Mutations in a minibinder against MESH1

A loop tryptophan was the most distinctive residue of the site on the target, guanosine-3',5'-bis(diphosphate) 3'-pyrophosphohydrolase MESH1. The site also included a basic patch, an acidic stretch and a short hydrophobic segment. All structures and binding outcomes described here came from computational predictions, and none was measured.

Target sequence: MFIITSIFLSTGVARILTAEGGISDPIVLQAALLHDTVEDTETSFEELEKEFGKAVCDIVAEVTDDKSLPKMERKRLQIEHAPHKSREAKLVKLADKLYNLRDLEKCTPQGWTETRVQEYFQWASQVVKGLRNTNENLEKELDKLFNKRNIIVES

Starting binder, 67 residues: SKELILADFEDEVYDFQLRHHRKSRLLSAAIEAGSFDLTIAAASSIDILVRKFGETVEEYKEMLAQQ

Computed backbone of the complex, before any changes:
Amino acid sequence: MFIITSIFLSTGVARILTAEGGISDPIVLQAALLHDTVEDTETSFEELEKEFGKAVCDIVAEVTDDKSLPKMERKRLQIEHAPHKSREAKLVKLADKLYNLRDLEKCTPQGWTETRVQEYFQWASQVVKGLRNTNENLEKELDKLFNKRNIIVES
Amino acid sequence: SKELILADFEDEVYDFQLRHHRKSRLLSAAIEAGSFDLTIAAASSIDILVRKFGETVEEYKEMLAQQ
Repeated sequence: MFIITSIFLSTGVARILTAEGGISDPIVLQAALLHDTVEDTETSFEELEKEFGKAVCDIVAEVTDDKSLPKMERKRLQIEHAPHKSREAKLVKLADKLYNLRDLEKCTPQGWTETRVQEYFQWASQVVKGLRNTNENLEKELDKLFNKRNIIVES
Repeated sequence: SKELILADFEDEVYDFQLRHHRKSRLLSAAIEAGSFDLTIAAASSIDILVRKFGETVEEYKEMLAQQ
């Protein structure tokens, strides 16, 4: 039940990779479908590796925060570590950010202000800076969102 | 310090609000589509999210008590 629940909730990210990113690599697509499984369910990395193999599990691990660290530190580390992630992990992260930012444009989360939304976009732009030169189409779509919010992006 | 712990907890609340927002929109979409399986999946994910957030709240209570 737990893994299937995560897959259902991540189909939007996988669809971005296929339809907009032109990605057909089954390892990347499986990792995208499973990218929130450890965070969203009781599934361990050990169980994930057993079910889907080491290649998929390693990518999921790359895109999963270390919950032993303070939240503010986890956010800082996403920026710092982004340029050092594998190409596969960078693809999943680009698609996930694009999905999240598009969702924020459609509807503001309850409890968030416009200032908080803008801060999230600014943080996301700094993470994306480290993911550049990975997939032109996804990066252009993200830049449309950043430009719309007057966030300066580097070429 | 208590100030840093409370500031970090505030970020955890923002993260919870974002994750809850995403799951609620998926739940609404599943209901509109008439999909029982997707509705149950989205509702189950919200249940897990809330339970894990409760665990996070308890962790922050313990950290504050030790300051």

The binder met the target through helices 1 and 2. Each trial mutated the baseline, meaning the best design up to that point, and was compared with it.

Trial 1. The binder was mutated from D to I at position 37, a helix 2 residue with no lasting target contact. Predicted affinity decreased sharply, and the variant could not be placed reliably on the target. Interface contacts did not explain the loss.

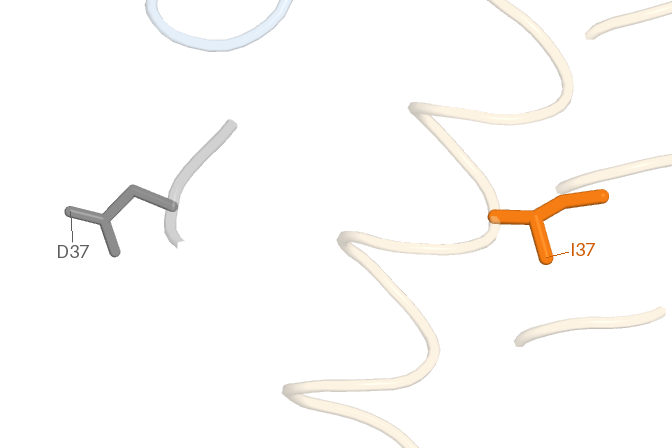
D to I at position 37, overlaid on the earlier pose, with the old side chain gray and the new one orange; target residues, blue in other close-ups, were too distant to draw. Each close-up shows one of several predicted models, with close polar atoms joined by dashes; the description keeps to bonds found in a majority of the models.

Trial 2. Three mutations were combined in helix 1: D to H at position 11, R to E at position 22 and K to D at position 23. D11 had rested against target K71 and M72, R22 had touched target Y99 and hydrogen-bonded to N100, and K23 had formed a salt bridge with target D40. The variant scored far below the baseline, with no dependable binding mode. New carboxylates near the acidic stretch may have been repelled, although no mutation was isolated.

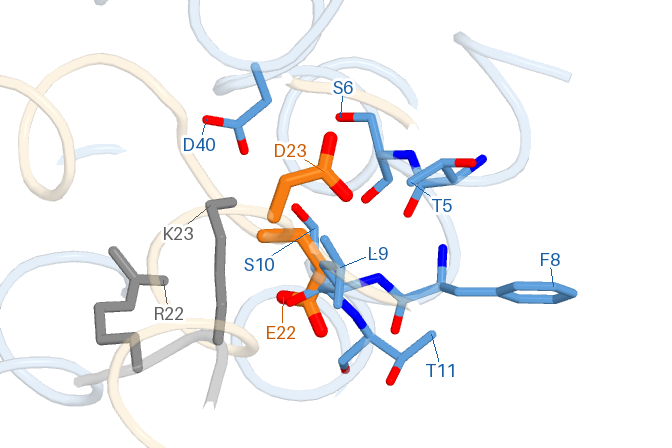
R to E at position 22 and K to D at position 23, overlaid on the earlier pose, with target residues including L9 and D40.

Trial 3. L to F at position 38 replaced a helix 2 leucine that lay against target F8. A large decrease in predicted affinity followed, and the geometry of the complex became uncertain. The rigid ring may have been too bulky for this position.

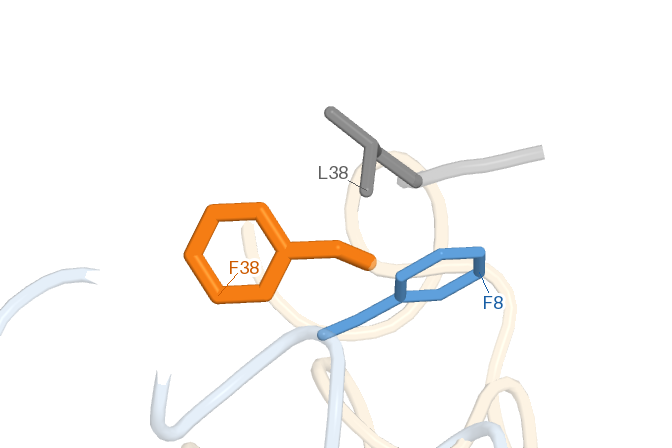
L to F at position 38, overlaid on the earlier pose beside target F8.

Trial 4. The mutations were Y to I at position 14, A to L at position 42 and R to Y at position 51. Y14 had contacted target R116 and the loop tryptophan, W112, with a backbone hydrogen bond to the latter. A42 had grazed target L9, and R51 had paired with target E42. The combination scored far below the baseline and yielded no trustworthy complex. Loss of the aromatic ring beside W112 was one possible cause, inseparable from the other changes.

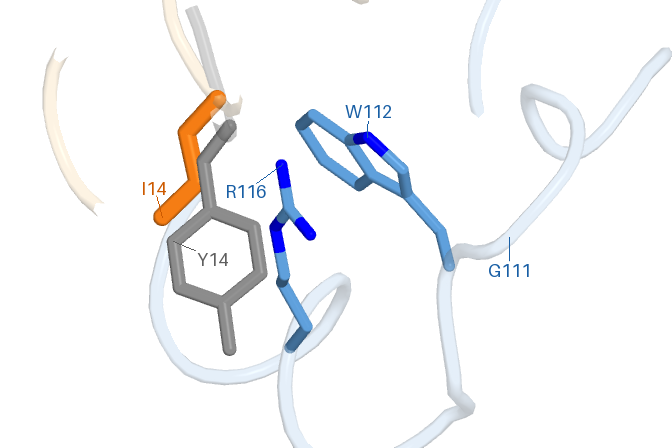
Y to I at position 14, with target G111, W112 and R116.

Trial 5. A to V at position 7 altered a helix 1 residue in marginal contact with target M72. Predicted affinity decreased steeply, leaving the binder's placement unresolved. Valine suits helices less well than alanine, which may have mattered more than the faint contact.

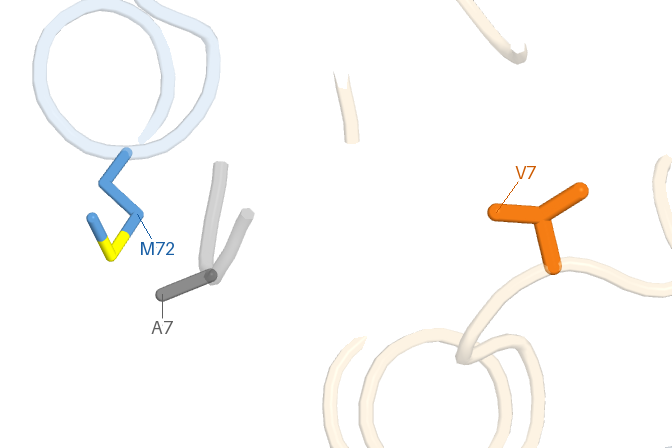
A to V at position 7, overlaid on the earlier pose beside target M72.

Trial 6. D to T at position 37 again replaced the aspartate that lacked a stable target partner. This variant scored far below the baseline and had no reliable placement. Since both polar and nonpolar β-branched replacements fared badly, the aspartate may have supported the binder's own fold near the start of helix 2.

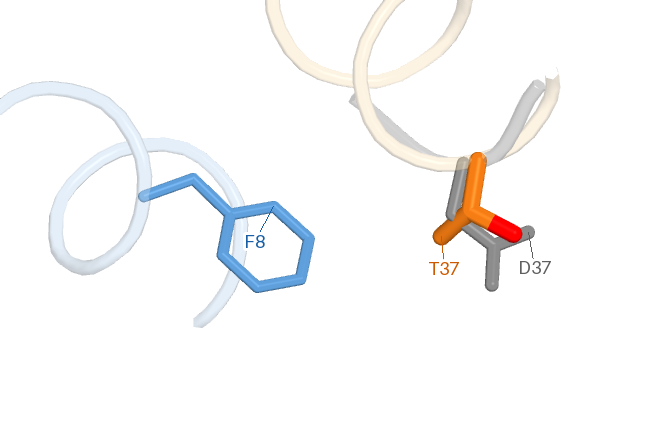
D to T at position 37, overlaid on the earlier pose near target F8.

Trial 7. L to F at position 4 enlarged a helix 1 side chain that only brushed target M72. Predicted affinity was essentially unchanged, and the baseline was retained. The ring lay against target P70 and M72, but extra contact at this edge apparently added little.

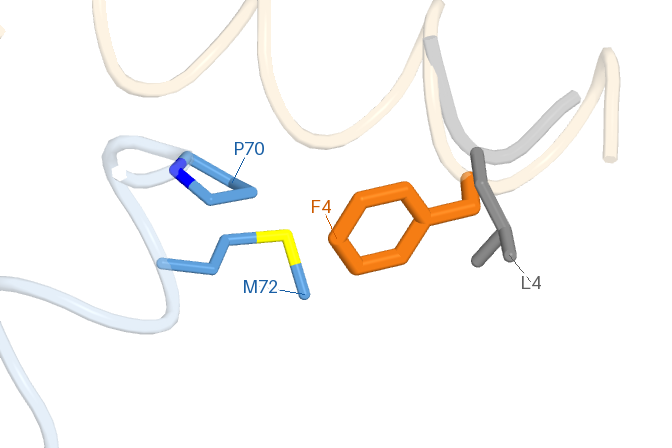
L to F at position 4, with target P70 and M72.

Trial 8. S to Q at position 45 lengthened a helix 2 residue that scarcely reached target T5 and L9. The variant scored above the baseline and replaced it. Q45 lightly touched target S6, L9, D40 and T41, while binder K23 settled against D40 and binder R19 lost its salt bridge to it. The longer polar side chain may have fitted the edge of the acidic stretch better, though its own contacts were faint.

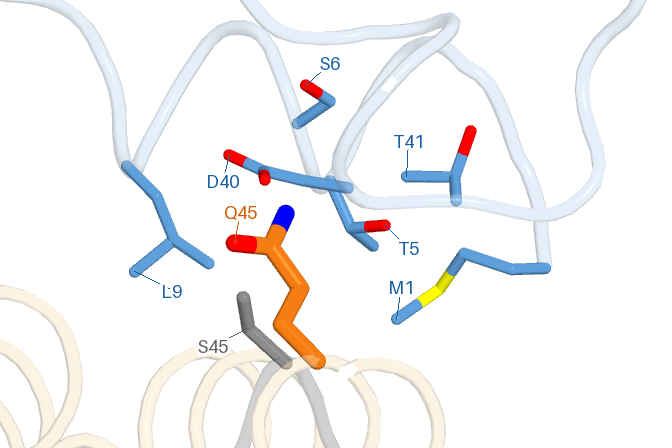
S to Q at position 45, with target residues including S6, L9, D40 and T41.

Trial 9. Y to W at position 14 exchanged the ring lying against target W112 and R116. The variant scored level with the baseline and was not kept. Both contacts and the backbone hydrogen bond persisted, suggesting that either aromatic residue could serve.

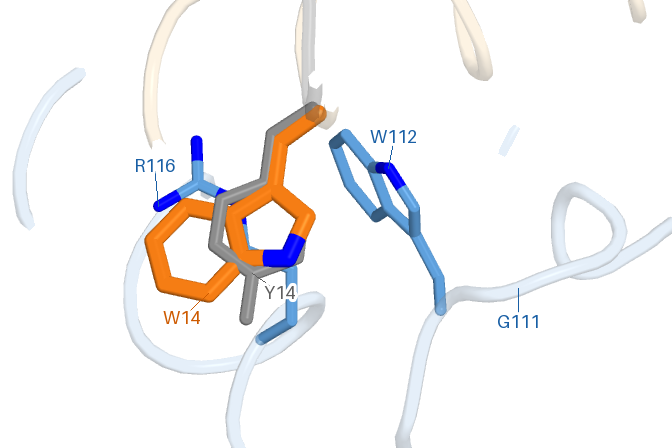
Y to W at position 14, with target G111, W112 and R116.

Trial 10. E to R at position 12 reversed the charge of a helix 1 residue that touched target K71 and formed a salt bridge with R74. Predicted affinity decreased. The new arginine sat close to target R74, so repulsion had probably replaced attraction at the basic patch.

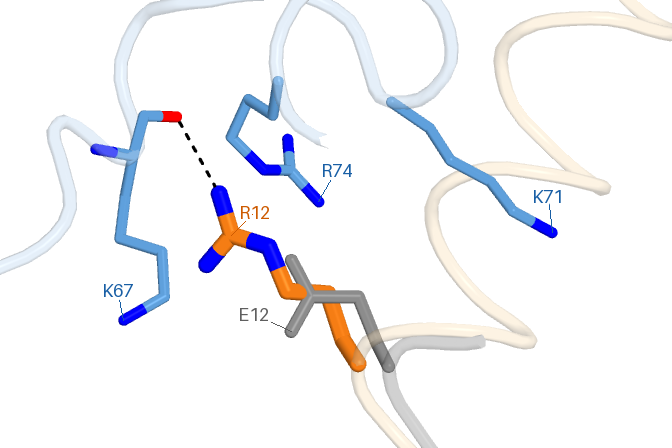
E to R at position 12, with target K67, K71 and R74.

Trial 11. K to S at position 23 shortened the side chain that lay against target D40 and paired with its charge. The result scored below the baseline. Serine made no persistent target contact. Binder R19 regained its bridge to D40 and binder I48 met target F2, but these apparently did not compensate for the lysine.

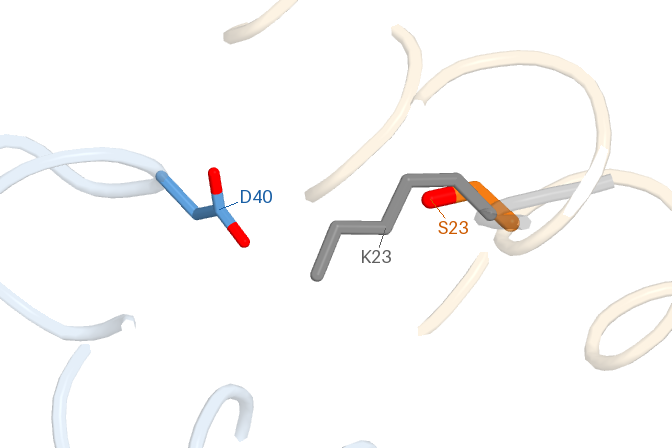
K to S at position 23, with target D40.

Trial 12. R to P at position 25 replaced the helix 1 salt-bridge partner of target D103. Predicted affinity decreased greatly, and no credible binding mode emerged. Besides removing the charge, proline probably disturbed the helix, because it cannot donate a backbone hydrogen bond.

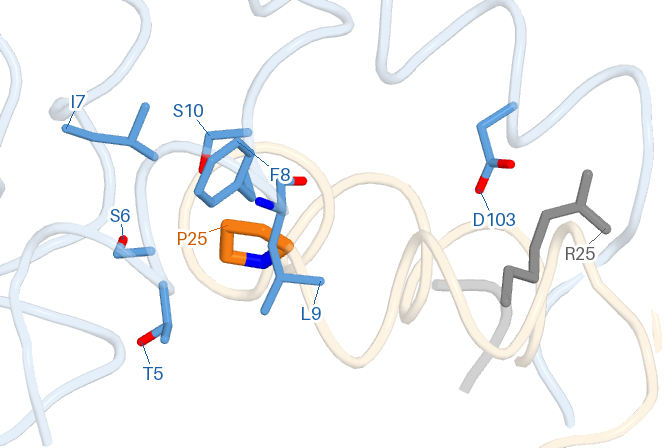
R to P at position 25, overlaid on the earlier pose, with target residues including L9 and D103.

Trial 13. Q to M at position 17, L to R at position 26 and K to R at position 52 were made together. Q17 had contacted target G111 and W112, L26 had touched target L9, and K52 had hydrogen-bonded to the target backbone at V38 and E39. Predicted affinity held roughly steady, and the baseline stood. The replacements preserved those contacts. R26 added hydrogen bonds to target S10 and the L9 backbone, plus salt bridges to D36 and D40, and R52 reached the backbone of target T41. The cost of desolvating and ordering these polar groups may have offset the gains.

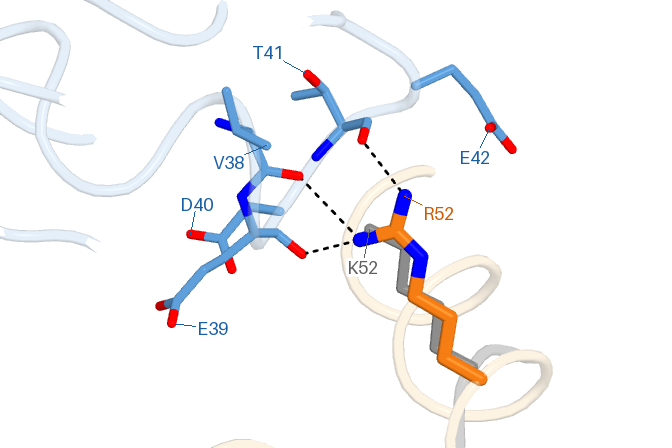
K to R at position 52, with target V38 through E42.

Trial 14. L to F at position 18 changed a helix 1 residue seated against target W112 and Y120. Predicted affinity increased, making this variant the baseline. F18 kept both contacts and also reached target N100, L104 and P109, probably filling this largely hydrophobic pocket more completely.

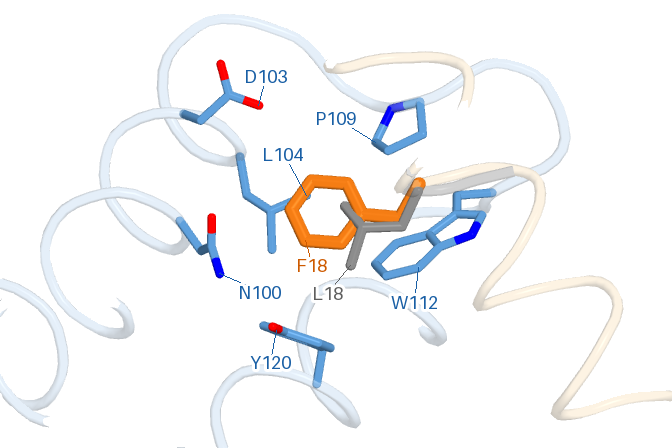
L to F at position 18, with target residues including L104, P109, W112 and Y120.

Trial 15. The mutations were F to L at position 18, R to Y at position 51 and Y to F at position 60. F18 had occupied the pocket beside target W112, R51 had paired with target E42, and Y60 had skimmed target K71. The variant scored far below the baseline. L18 no longer reached target N100 or P109, neither Y51 nor F60 held a target contact, and binder D8 lost contacts along target P70 to M72. Undoing trial 14 likely explained part of the decrease, but the remainder could not be assigned.

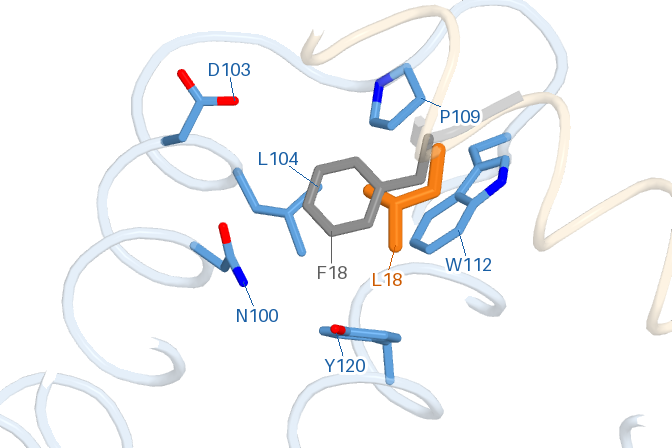
F to L at position 18, with target residues including N100, P109, W112 and Y120.

Trial 16. D to E at position 11, Q to L at position 17 and R to Q at position 22 were combined. In the baseline, D11 touched target K71 and paired with K75, Q17 lay against target G111 and W112, and R22 hydrogen-bonded to target N100. The variant scored above the baseline, and all three mutations were carried forward. Those contacts survived, while E11 added target M72 and a salt bridge to R116, and Q22 added a hydrogen bond to target D103. The longer acid, the nonpolar leucine beside W112 and the amide could each have contributed.

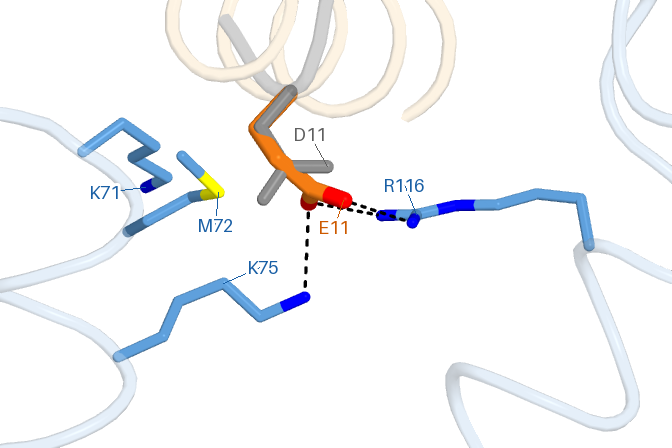
D to E at position 11, with target K71, M72, K75 and R116.

Trial 17. R to L at position 51 replaced the helix 2 arginine paired with target E42. Predicted affinity stayed about the same, and the mutation was not adopted. Leucine found no regular target partner, suggesting that this salt bridge was dispensable and that its loss alone did not explain trials 4 and 15.

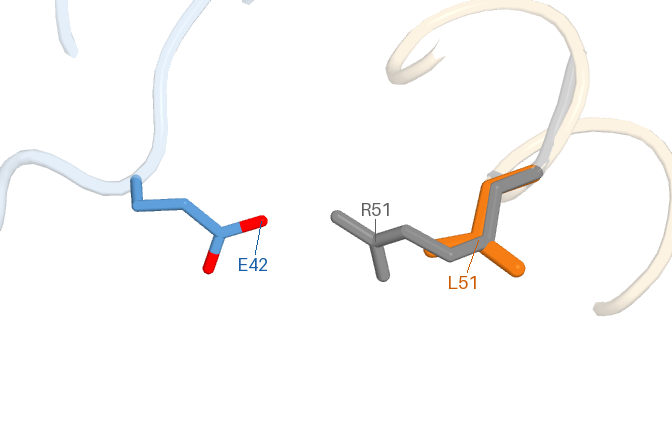
R to L at position 51, with target E42.

Trial 18. L to I at position 38 altered a residue that now rested against target L9. The variant scored on a par with the baseline, which was retained. Isoleucine contacted target F8 and L9. Together with trial 3, this suggested room for a leucine-sized aliphatic group but not a larger ring.

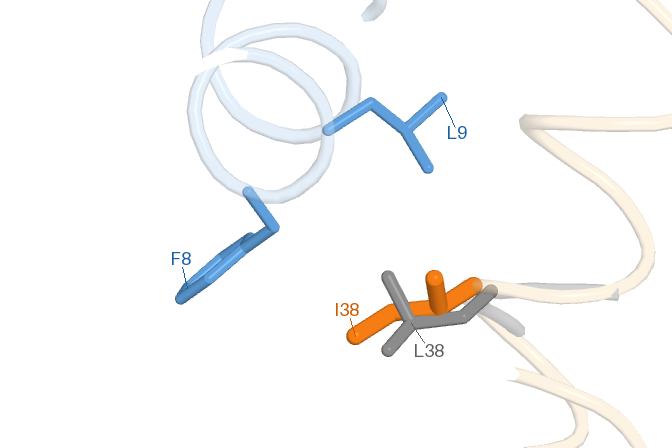
L to I at position 38, with target F8 and L9.

The best design came from trial 16 and scored far above the starting binder, with a confidently predicted interface. It carried D to E at position 11, Q to L at position 17, L to F at position 18, R to Q at position 22 and S to Q at position 45.

Final sequence: SKELILADFEEEVYDFLFRHHQKSRLLSAAIEAGSFDLTIAAASQIDILVRKFGETVEEYKEMLAQQ

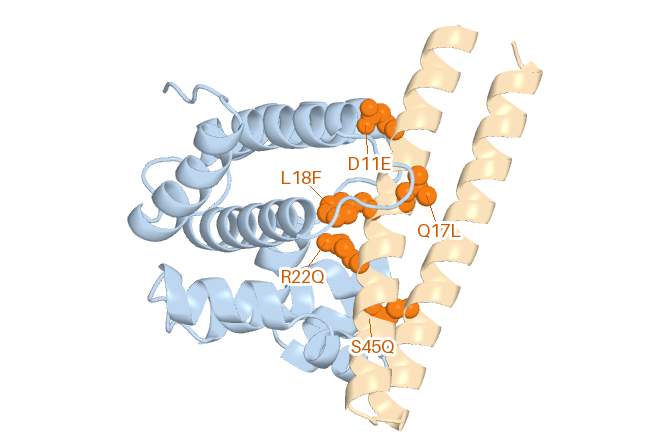
The final complex, with the target pale blue, the binder pale orange and side chains differing from the start as orange spheres.

Overall, the predictions favored a binder whose first helix placed hydrophobic groups around target W112: phenylalanine at position 18 and tyrosine or tryptophan at 14. Acidic residues at binder positions 8, 11, 12 and 15 faced the target's basic patch around K71, R74 and K75, while binder R19, K23 and R25 paired with target E39, D40 and D103, respectively. Single mutations supported the charges at 12 and 23 most clearly, and binder E11, L17 and Q22 were favored only as a group. On helix 2, the predictions favored glutamine at 45, leucine or isoleucine at 38 and retention of aspartate at 37. They disfavored a positive charge at 12, serine at 23, proline at 25, phenylalanine at 38 and the β-branched residues tried at 7 and 37, even though those last two positions made little or no target contact.